# Substitutions in an antibody Fv modelled against an ASCH domain protein

The target is an ASCH domain-containing protein from the cyanobacterial order Nostocales, and the sequence used may be one domain of the full protein. The site consists mostly of loops, with a few strand and helix residues, and it mixes exposed hydrophobic side chains with basic ones.

Target sequence: MKALSVRQPWAWAIIYALKDIENRGWPIHYRGDILIHAAKTCTKKEYQVAREFCQGMGIVIPDLISLRRGQVIGIVTIVDCKFSQVASGWGLPGQYHWKLENPREITPIPYIGRLGIFEVPDDLVMEVAA

Starting Fv: VH: QVQLQESGPGLVKPSETLSLTCTVSGFSISDYNVHWVRQAPGKGLEWLGVIDNEGLTLYNTPFTSRLTISVDTSKNQFSLKLSSVTAADTAVYYCARDDNYILVHWGQGTLVTVSS VL: EIVLTQSPDFQSVTPKEKVTITCRASQSISLSVHWYQQKPDQSPKLLIKHASILQSGIPSRFSGSGSGTDFTLTINSLEAEDAATYYCQQNVNMRYTFGQGTKLEIK

Backbone model:
């Protein structure tokens, strides 16, 4: 199953806070389900920037120490990908906006991420019942 | 000023390991990705792979079994190792830093010749 | 894998002429084409990003256009210093490929 590494707390926001745009400097052709891998590294500075962004949207994020890292944490569906020079909700200007739908939890999988799109064995993936 | 400089042996014997270093300055190594790109004499550019500040990599498919890219943050250095080289690996090797995945800052390049 | 095919491979040109170089992708790459200039014994230099956005410090005689599979680099009023090899490059799925290059020489 395809996977994407996303830095915290943005990985949390995709699965739990309805973050529906992932910003990337490169487009993706794939449409369908993708695993969200929470990256191993998250600095205090990155966390503070993201916390302020989320506060501006009325979203309270978990404490830095509580965020899962180095793990696959959920599934989301990629439905579109467009370059935009205009900010829009979660979308930043000058970025490809990957449109995301249907976020859902899985039983977390400790996993070493890779840059770009990588594969995780399907038999490791167990969705959490609603 | 952003600067990248490649260094290493100019001559490597067939079947041995090509080993190069990219020394960087003018930016925090922890904030950026570094790529390796090569160019055989008289030929085009070929992307080899990329590494981030955590040491995560992505390699171009033909090189996945032979290529290792690594980072040493204490030395502000990135490294490339290409095992089992042949004459086909003779090229100018560049390191480059991306700005949001666009290859903007390039080193000067270093020629590596694979010959007996 | 996405293959980029440039045309022409080589062109001998006169100063002040308008020059057009094309890049065709084997599948859609949206706007994810970037153009580089490489002069002899030098590293590549970014000219255009995202098909049409001019990189800072690049002369306005350079422009880019296209989307999907067909892209064009244009040099309006060629100067002698523009003699170089030009490459298109794509990075869809964070995988980088270059076109084979187009060499421009001054007559």

All structures here are computed, and each effect comes from comparing predicted complexes, with nothing measured. Numbering runs sequentially along each chain and follows no antibody scheme. Binder residues are marked heavy or light, and residues without a chain name belong to the target. Each variant is made from, and compared with, the best design so far, called the parent.

In the starting complex, heavy Val50, Asp52 and Leu58 of CDR-H2 gather around target Leu115, and heavy Leu56 lies against Gly113. Heavy Glu54 forms a salt bridge with Arg7 and hydrogen bonds with Thr41, while heavy Tyr101 rests on Gly25 and Trp26. Light Leu31, His50 and Ile53 surround target Phe83. CDR-L3 runs past Pro27 and His29, with light Met94 reaching Trp26, Leu115 and Gly116.

## Light asparagine 91 to aspartate

Changing light asparagine 91 to aspartate in CDR-L3 is predicted to destabilize the complex. The asparagine only grazes target Gly25, Trp26 and Pro27, and the aspartate cannot be placed reliably. A charge may be costly beside this uncharged patch, but there are no dependable contacts to support that inference. The parent is retained.

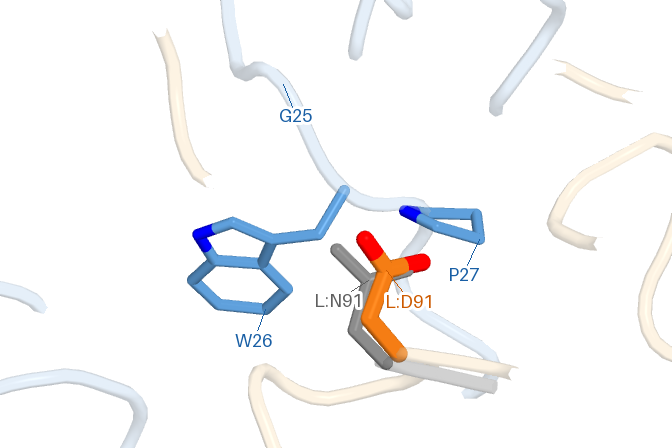
Light asparagine 91 to aspartate beside target Gly25, Trp26 and Pro27, with the old side chain in gray, the new one in orange and target residues in blue. Here and below, any dashes link polar atoms that lie close in one sampled model; a bond that most other predictions lack is treated as absent in the text.

## Heavy threonine 57 to lysine and light isoleucine 53 to tryptophan

Combining heavy threonine 57 to lysine with light isoleucine 53 to tryptophan leaves predicted affinity about the same. In CDR-H2, the threonine skims Arg114 and Leu115, whereas the lysine forms a main-chain hydrogen bond with the Leu115 backbone. In CDR-L2, the tryptophan keeps the isoleucine's contact with Phe83 and extends to Gln85. The added contacts bring no evident net benefit, and neither substitution is kept.

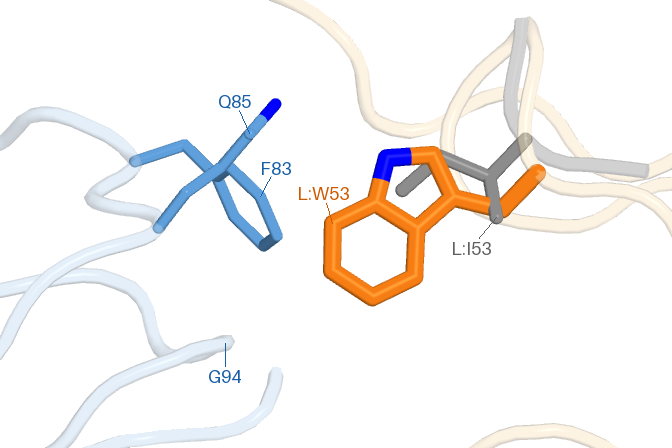
Light isoleucine 53 to tryptophan, with target Phe83, Gln85 and Gly94.

## Light asparagine 93 to aspartate

Predicted affinity rises when light asparagine 93 is changed to aspartate. This CDR-L3 residue retains its backbone-to-backbone hydrogen bond with Pro27 and gains a hydrogen bond to the backbone of His29. A carboxylate is a good acceptor for a backbone amide, which may explain the benefit in this parent. The variant becomes the new parent.

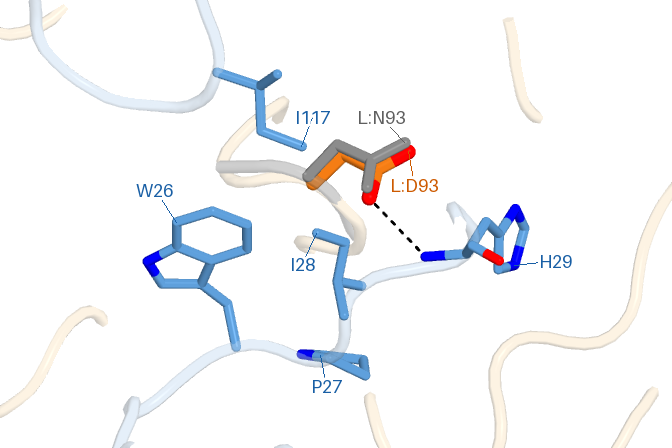
Light asparagine 93 to aspartate, with target Trp26, Pro27, Ile28, His29 and Ile117.

## Heavy leucine 56 to isoleucine

With heavy leucine 56 changed to isoleucine in CDR-H2, predicted affinity falls. The leucine sits against Gly113, while the isoleucine meets Arg114 instead. The two side chains are alike in size and hydrophobicity, so the cause is probably shape: isoleucine branches nearer the backbone and may fit this target loop less well. The leucine stays.

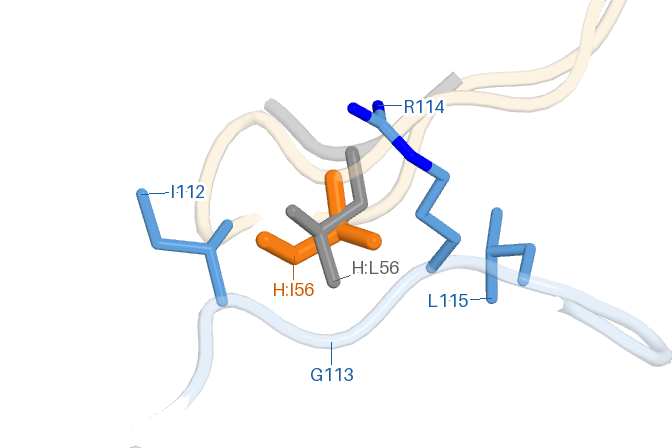
Heavy leucine 56 to isoleucine, with the target loop from Ile112 to Leu115.

## Heavy asparagine 53 to aspartate and light serine 30 to aspartate

Together, heavy asparagine 53 to aspartate and light serine 30 to aspartate are predicted to stabilize the complex. In CDR-H2, the asparagine's marginal contact with Arg7 becomes a salt bridge. In CDR-L1, the serine brushes Tyr96, and the aspartate remains peripheral, near Pro27, His29 and Tyr96.

Elsewhere, heavy Leu56 now contacts Leu115 and light Asn91 hydrogen bonds to the Gly25 backbone, although light Arg95 comes close to the like charge of Arg114. The salt bridge is the most plausible source of the gain, but the variant does not separate the two substitutions. Both are carried forward.

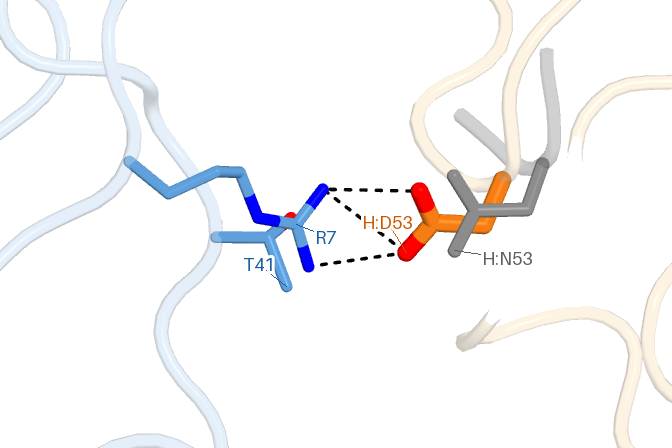
Heavy asparagine 53 to aspartate, with target Arg7 and Thr41.

## Heavy tyrosine 101 to isoleucine

The substitution of heavy tyrosine 101 to isoleucine in CDR-H3 lowers predicted affinity. Both side chains contact Gly25 and Trp26, but light Asn91 and light Asp93 lose their hydrogen bonds to the backbones of Gly25 and His29, respectively. Light Arg95 also moves away from Arg114. A flat ring may seat this target loop better than a branched aliphatic group does. The tyrosine is kept.

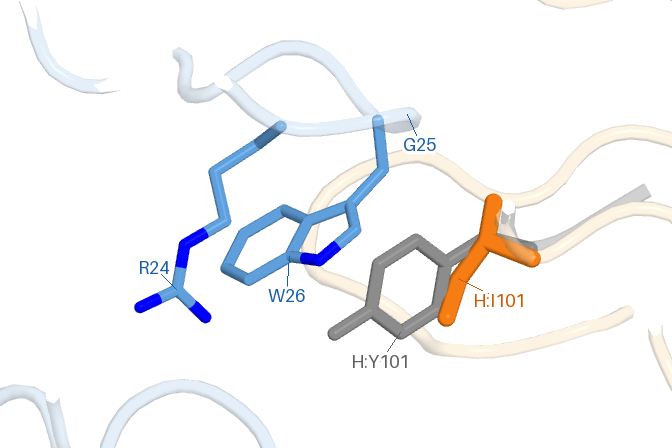
Heavy tyrosine 101 to isoleucine, with target Arg24, Gly25 and Trp26.

## Heavy aspartate 53 to serine and light valine 92 to isoleucine

A variant pairing heavy aspartate 53 to serine with light valine 92 to isoleucine is predicted to destabilize the complex greatly. The serine gives up the salt bridge with Arg7 and has no consistent target contact. In CDR-L3, the isoleucine lies against Pro27 and His29 as the valine does, but neighbouring light Asn91 loses its bond to Gly25. Removing the charge pair probably matters, though the extra bulk on the light chain may contribute. The parent stands.

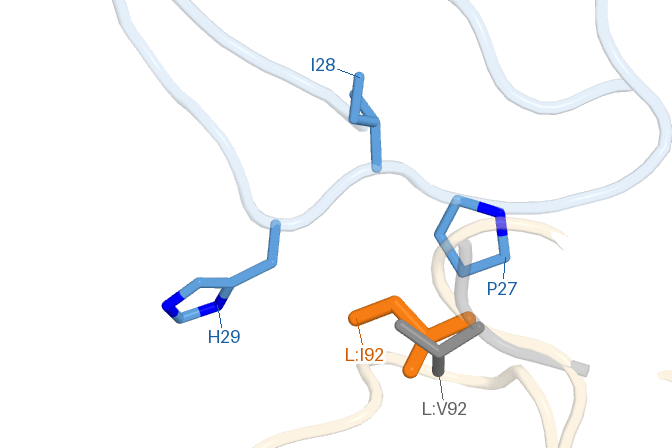
Light valine 92 to isoleucine, with target Pro27, Ile28 and His29.

## Heavy aspartate 52 to asparagine

Changing heavy aspartate 52 to asparagine has little effect on predicted affinity. Either residue rests against Leu115, a CDR-H2 contact that appears not to need a charge. Heavy Glu54 loses its salt bridge with Arg7 and heavy Leu56 its contact with Leu115, while light Arg95 separates from Arg114. Reduced repulsion may offset those losses. The substitution is not adopted.

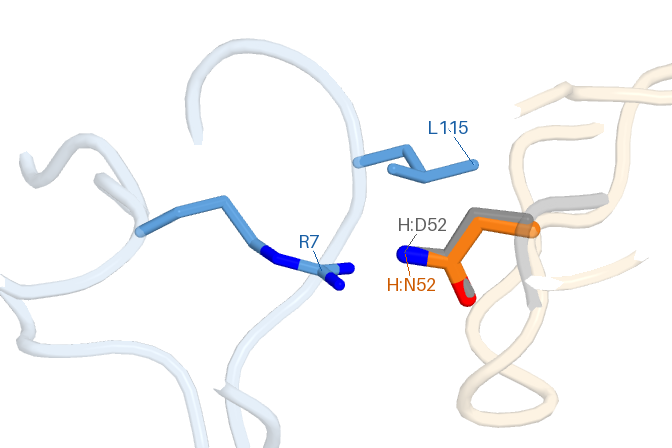
Heavy aspartate 52 to asparagine, with target Arg7 and Leu115.

## Light aspartate 93 to leucine

When light aspartate 93 is changed to leucine, predicted affinity falls steeply. Hydrogen bonds to the Pro27 and His29 backbones give way to nonpolar contacts with Trp26 and Ile28. Light Asn91 loses its bond to Gly25, light Val92 leaves His29, and light Arg95 draws away from Arg114. New hydrogen bonds from light Asp30 to His29 and light Ser32 to Tyr96 do not compensate. The position seems to need a polar side chain that can pair with exposed target backbone, and the parent is unchanged.

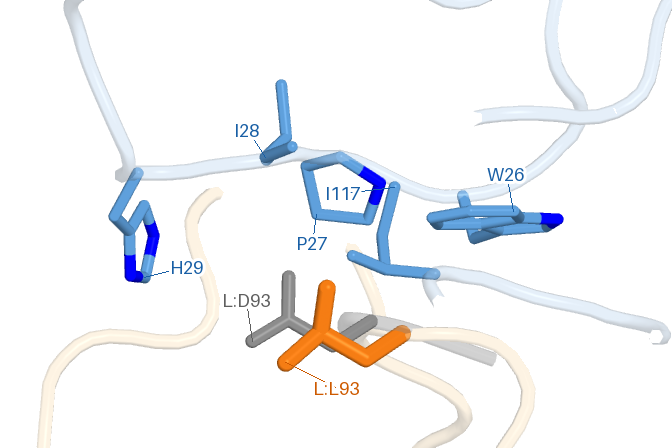
Light aspartate 93 to leucine, with target Trp26, Pro27, Ile28, His29 and Ile117.

## Heavy threonine 57 to valine

Heavy threonine 57 to valine is essentially neutral for predicted affinity. In place of the threonine's glancing contacts with Arg114 and Leu115, the valine makes the same main-chain hydrogen bond to Leu115 seen with lysine. That bond uses no side-chain atoms, which may be why such different residues are tolerated. The parent keeps threonine.

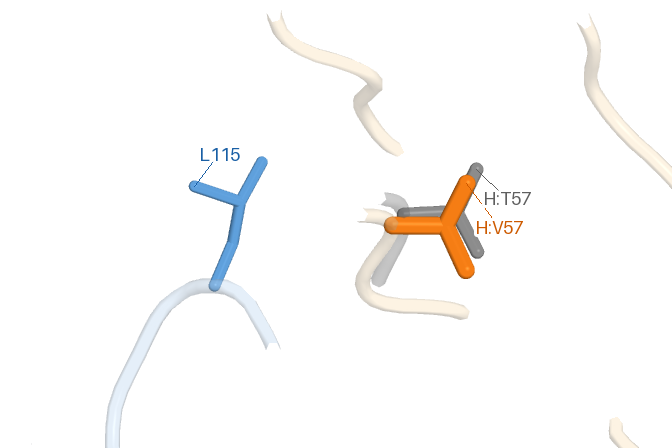
Heavy threonine 57 to valine, with target Leu115.

## Heavy aspartate 52 to tyrosine and heavy asparagine 100 to tyrosine

Introducing heavy aspartate 52 to tyrosine alongside heavy asparagine 100 to tyrosine is predicted to destabilize the complex severely. Heavy Tyr52 still touches Leu115 and also lies against Arg7 and hydrogen bonds to it, but heavy Glu54 loses its salt bridge with that arginine. In CDR-H3, heavy Tyr100 trades the asparagine's hydrogen bond to Gln95 for faint contacts with Gly25 and Gln95. The bond from light Asp93 to His29 also disappears. The large rings may disturb polar pairings made by smaller residues, though neither can be blamed alone. Both are discarded.

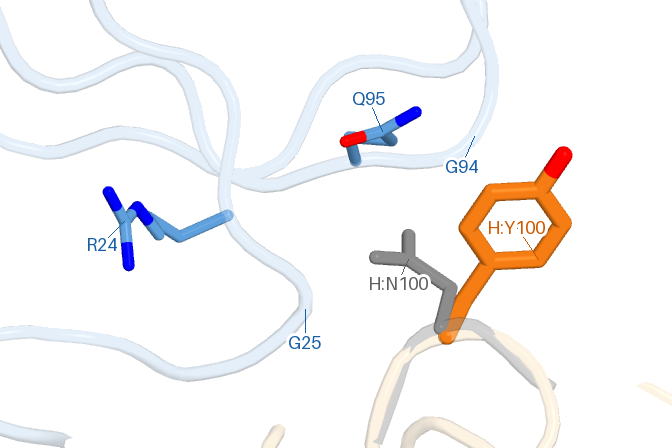
Heavy asparagine 100 to tyrosine, with target Arg24, Gly25, Gly94 and Gln95.

## Heavy tyrosine 101 to phenylalanine

On changing heavy tyrosine 101 to phenylalanine, predicted affinity holds roughly steady. The ring still covers Gly25 and Trp26, although heavy Glu54 loses its salt bridge with Arg7 and heavy Leu56 parts from Leu115. Read alongside the isoleucine variant, this suggests that the aromatic ring matters and the hydroxyl is dispensable. Tyrosine remains in the parent.

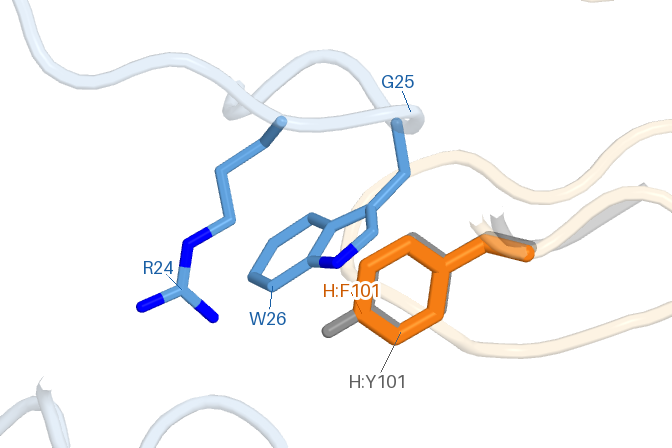
Heavy tyrosine 101 to phenylalanine, with target Arg24, Gly25 and Trp26.

## Light aspartate 93 to asparagine

Returning light aspartate 93 to asparagine is predicted to stabilize the complex. Instead of bonding to Pro27 and His29, the asparagine lies against Trp26 and hydrogen bonds to the Ile117 backbone, an arrangement different from its starting one. Light Ser32 gains a hydrogen bond to Tyr96 and light Arg95 moves away from Arg114, while light Asn91 loses its bond to Gly25 and light Val92 its contact with His29.

The preference at this position has therefore reversed since heavy Asp53 and light Asp30 were added. One possibility is that light Asp30, also near Pro27 and His29, makes another negative charge there less welcome. This variant becomes the parent.

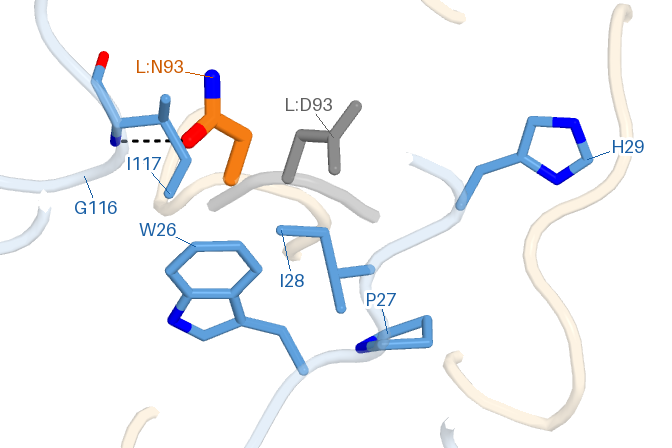
Light aspartate 93 to asparagine, with target Trp26, Pro27, His29, Gly116 and Ile117.

## Heavy leucine 56 to glutamine and light aspartate 30 to threonine

With heavy leucine 56 changed to glutamine and light aspartate 30 to threonine, predicted affinity falls sharply. Where the leucine contacts Leu115, the glutamine lies along Gly113 and Arg114 and hydrogen bonds to the Arg114 backbone. Heavy Val50 gains contact with Leu115. The threonine touches Pro27 and Tyr96 just as the aspartate does. Loss of a well-fitted hydrophobic side chain is a likely cause, but a role for the removed charge cannot be excluded. Neither substitution is kept.

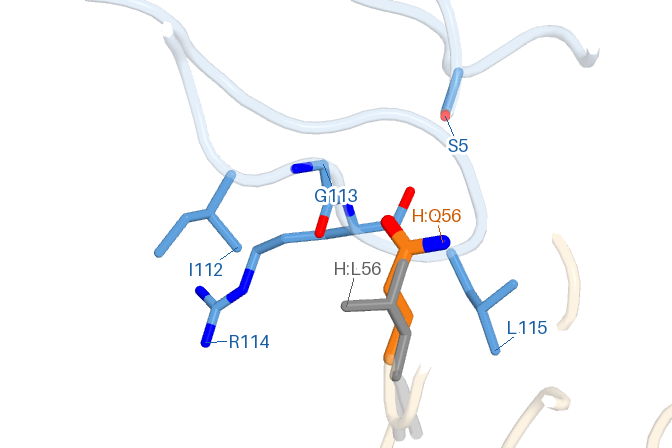
Heavy leucine 56 to glutamine, with target Ser5 and the loop from Ile112 to Leu115.

## Heavy leucine 56 to aspartate

On its own, heavy leucine 56 to aspartate is predicted to destabilize the complex greatly. The side chain exchanges Leu115 for Arg114 without forming a salt bridge. Light Asn93 loses its contacts with Trp26 and Ile117, and light Ser32 loses its added bond to Tyr96. Gains between heavy Val50 and Leu115, heavy Glu54 and Lys40, and light Asn91 and Gly25 do not make up the difference. Despite the nearby arginine, this position appears to suit a hydrophobic residue, and the parent is retained.

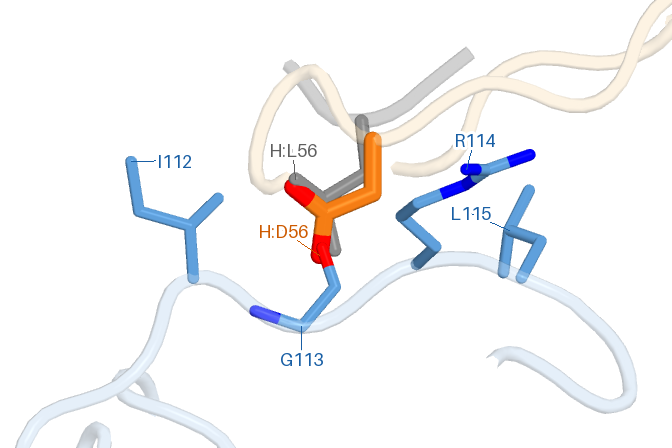
Heavy leucine 56 to aspartate, with target Ile112, Gly113, Arg114 and Leu115.

## The highest-ranked design

The best design differs from the start by heavy asparagine 53 to aspartate and light serine 30 to aspartate, with light position 93 back at asparagine. Its predicted affinity is far above that of the starting Fv, and its interface is modelled with confidence.

Final Fv: VH: QVQLQESGPGLVKPSETLSLTCTVSGFSISDYNVHWVRQAPGKGLEWLGVIDDEGLTLYNTPFTSRLTISVDTSKNQFSLKLSSVTAADTAVYYCARDDNYILVHWGQGTLVTVSS VL: EIVLTQSPDFQSVTPKEKVTITCRASQSIDLSVHWYQQKPDQSPKLLIKHASILQSGIPSRFSGSGSGTDFTLTINSLEAEDAATYYCQQNVNMRYTFGQGTKLEIK

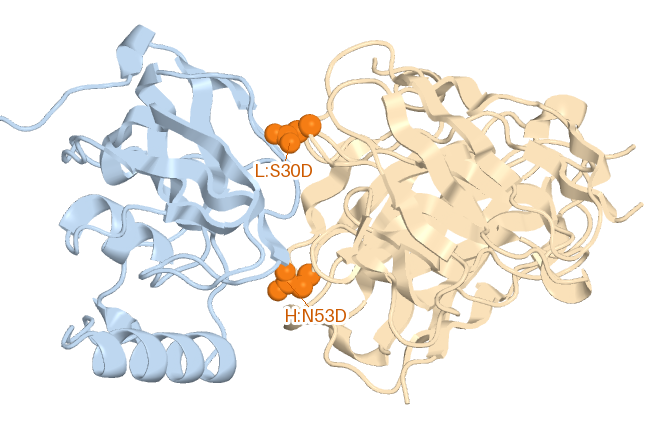
The whole final complex, with the target in pale blue, the binder in pale orange and the side chains that differ from the start as orange spheres.

## What this target wants from a binder

The predictions favor a CDR-H2 that offers acidic side chains to target Arg7, through heavy Asp53 and Glu54, and hydrophobic ones to Leu115, through heavy Leu56 and Leu58. Light Asp30 belongs to the favored combination, although its share cannot be separated from that of heavy Asp53. Around Gly25 to Pro27, they favor an aromatic ring at heavy 101 and a small hydrogen-bonding residue at light 93, preferably asparagine once both added aspartates are present. Light Met94, the light-chain cluster around Phe83 and the bond from heavy Asn100 to Gln95 complete the modelled interface, though their individual contributions are untested.

Heavy 57 and light 53 appear tolerant, and heavy 52 accepts asparagine. The predictions disfavor isoleucine or polar residues at heavy 56, aspartate at light 91, leucine at light 93 and isoleucine at heavy 101. They also disfavor tyrosines at heavy 52 and 100 together, and serine at heavy 53 paired with isoleucine at light 92.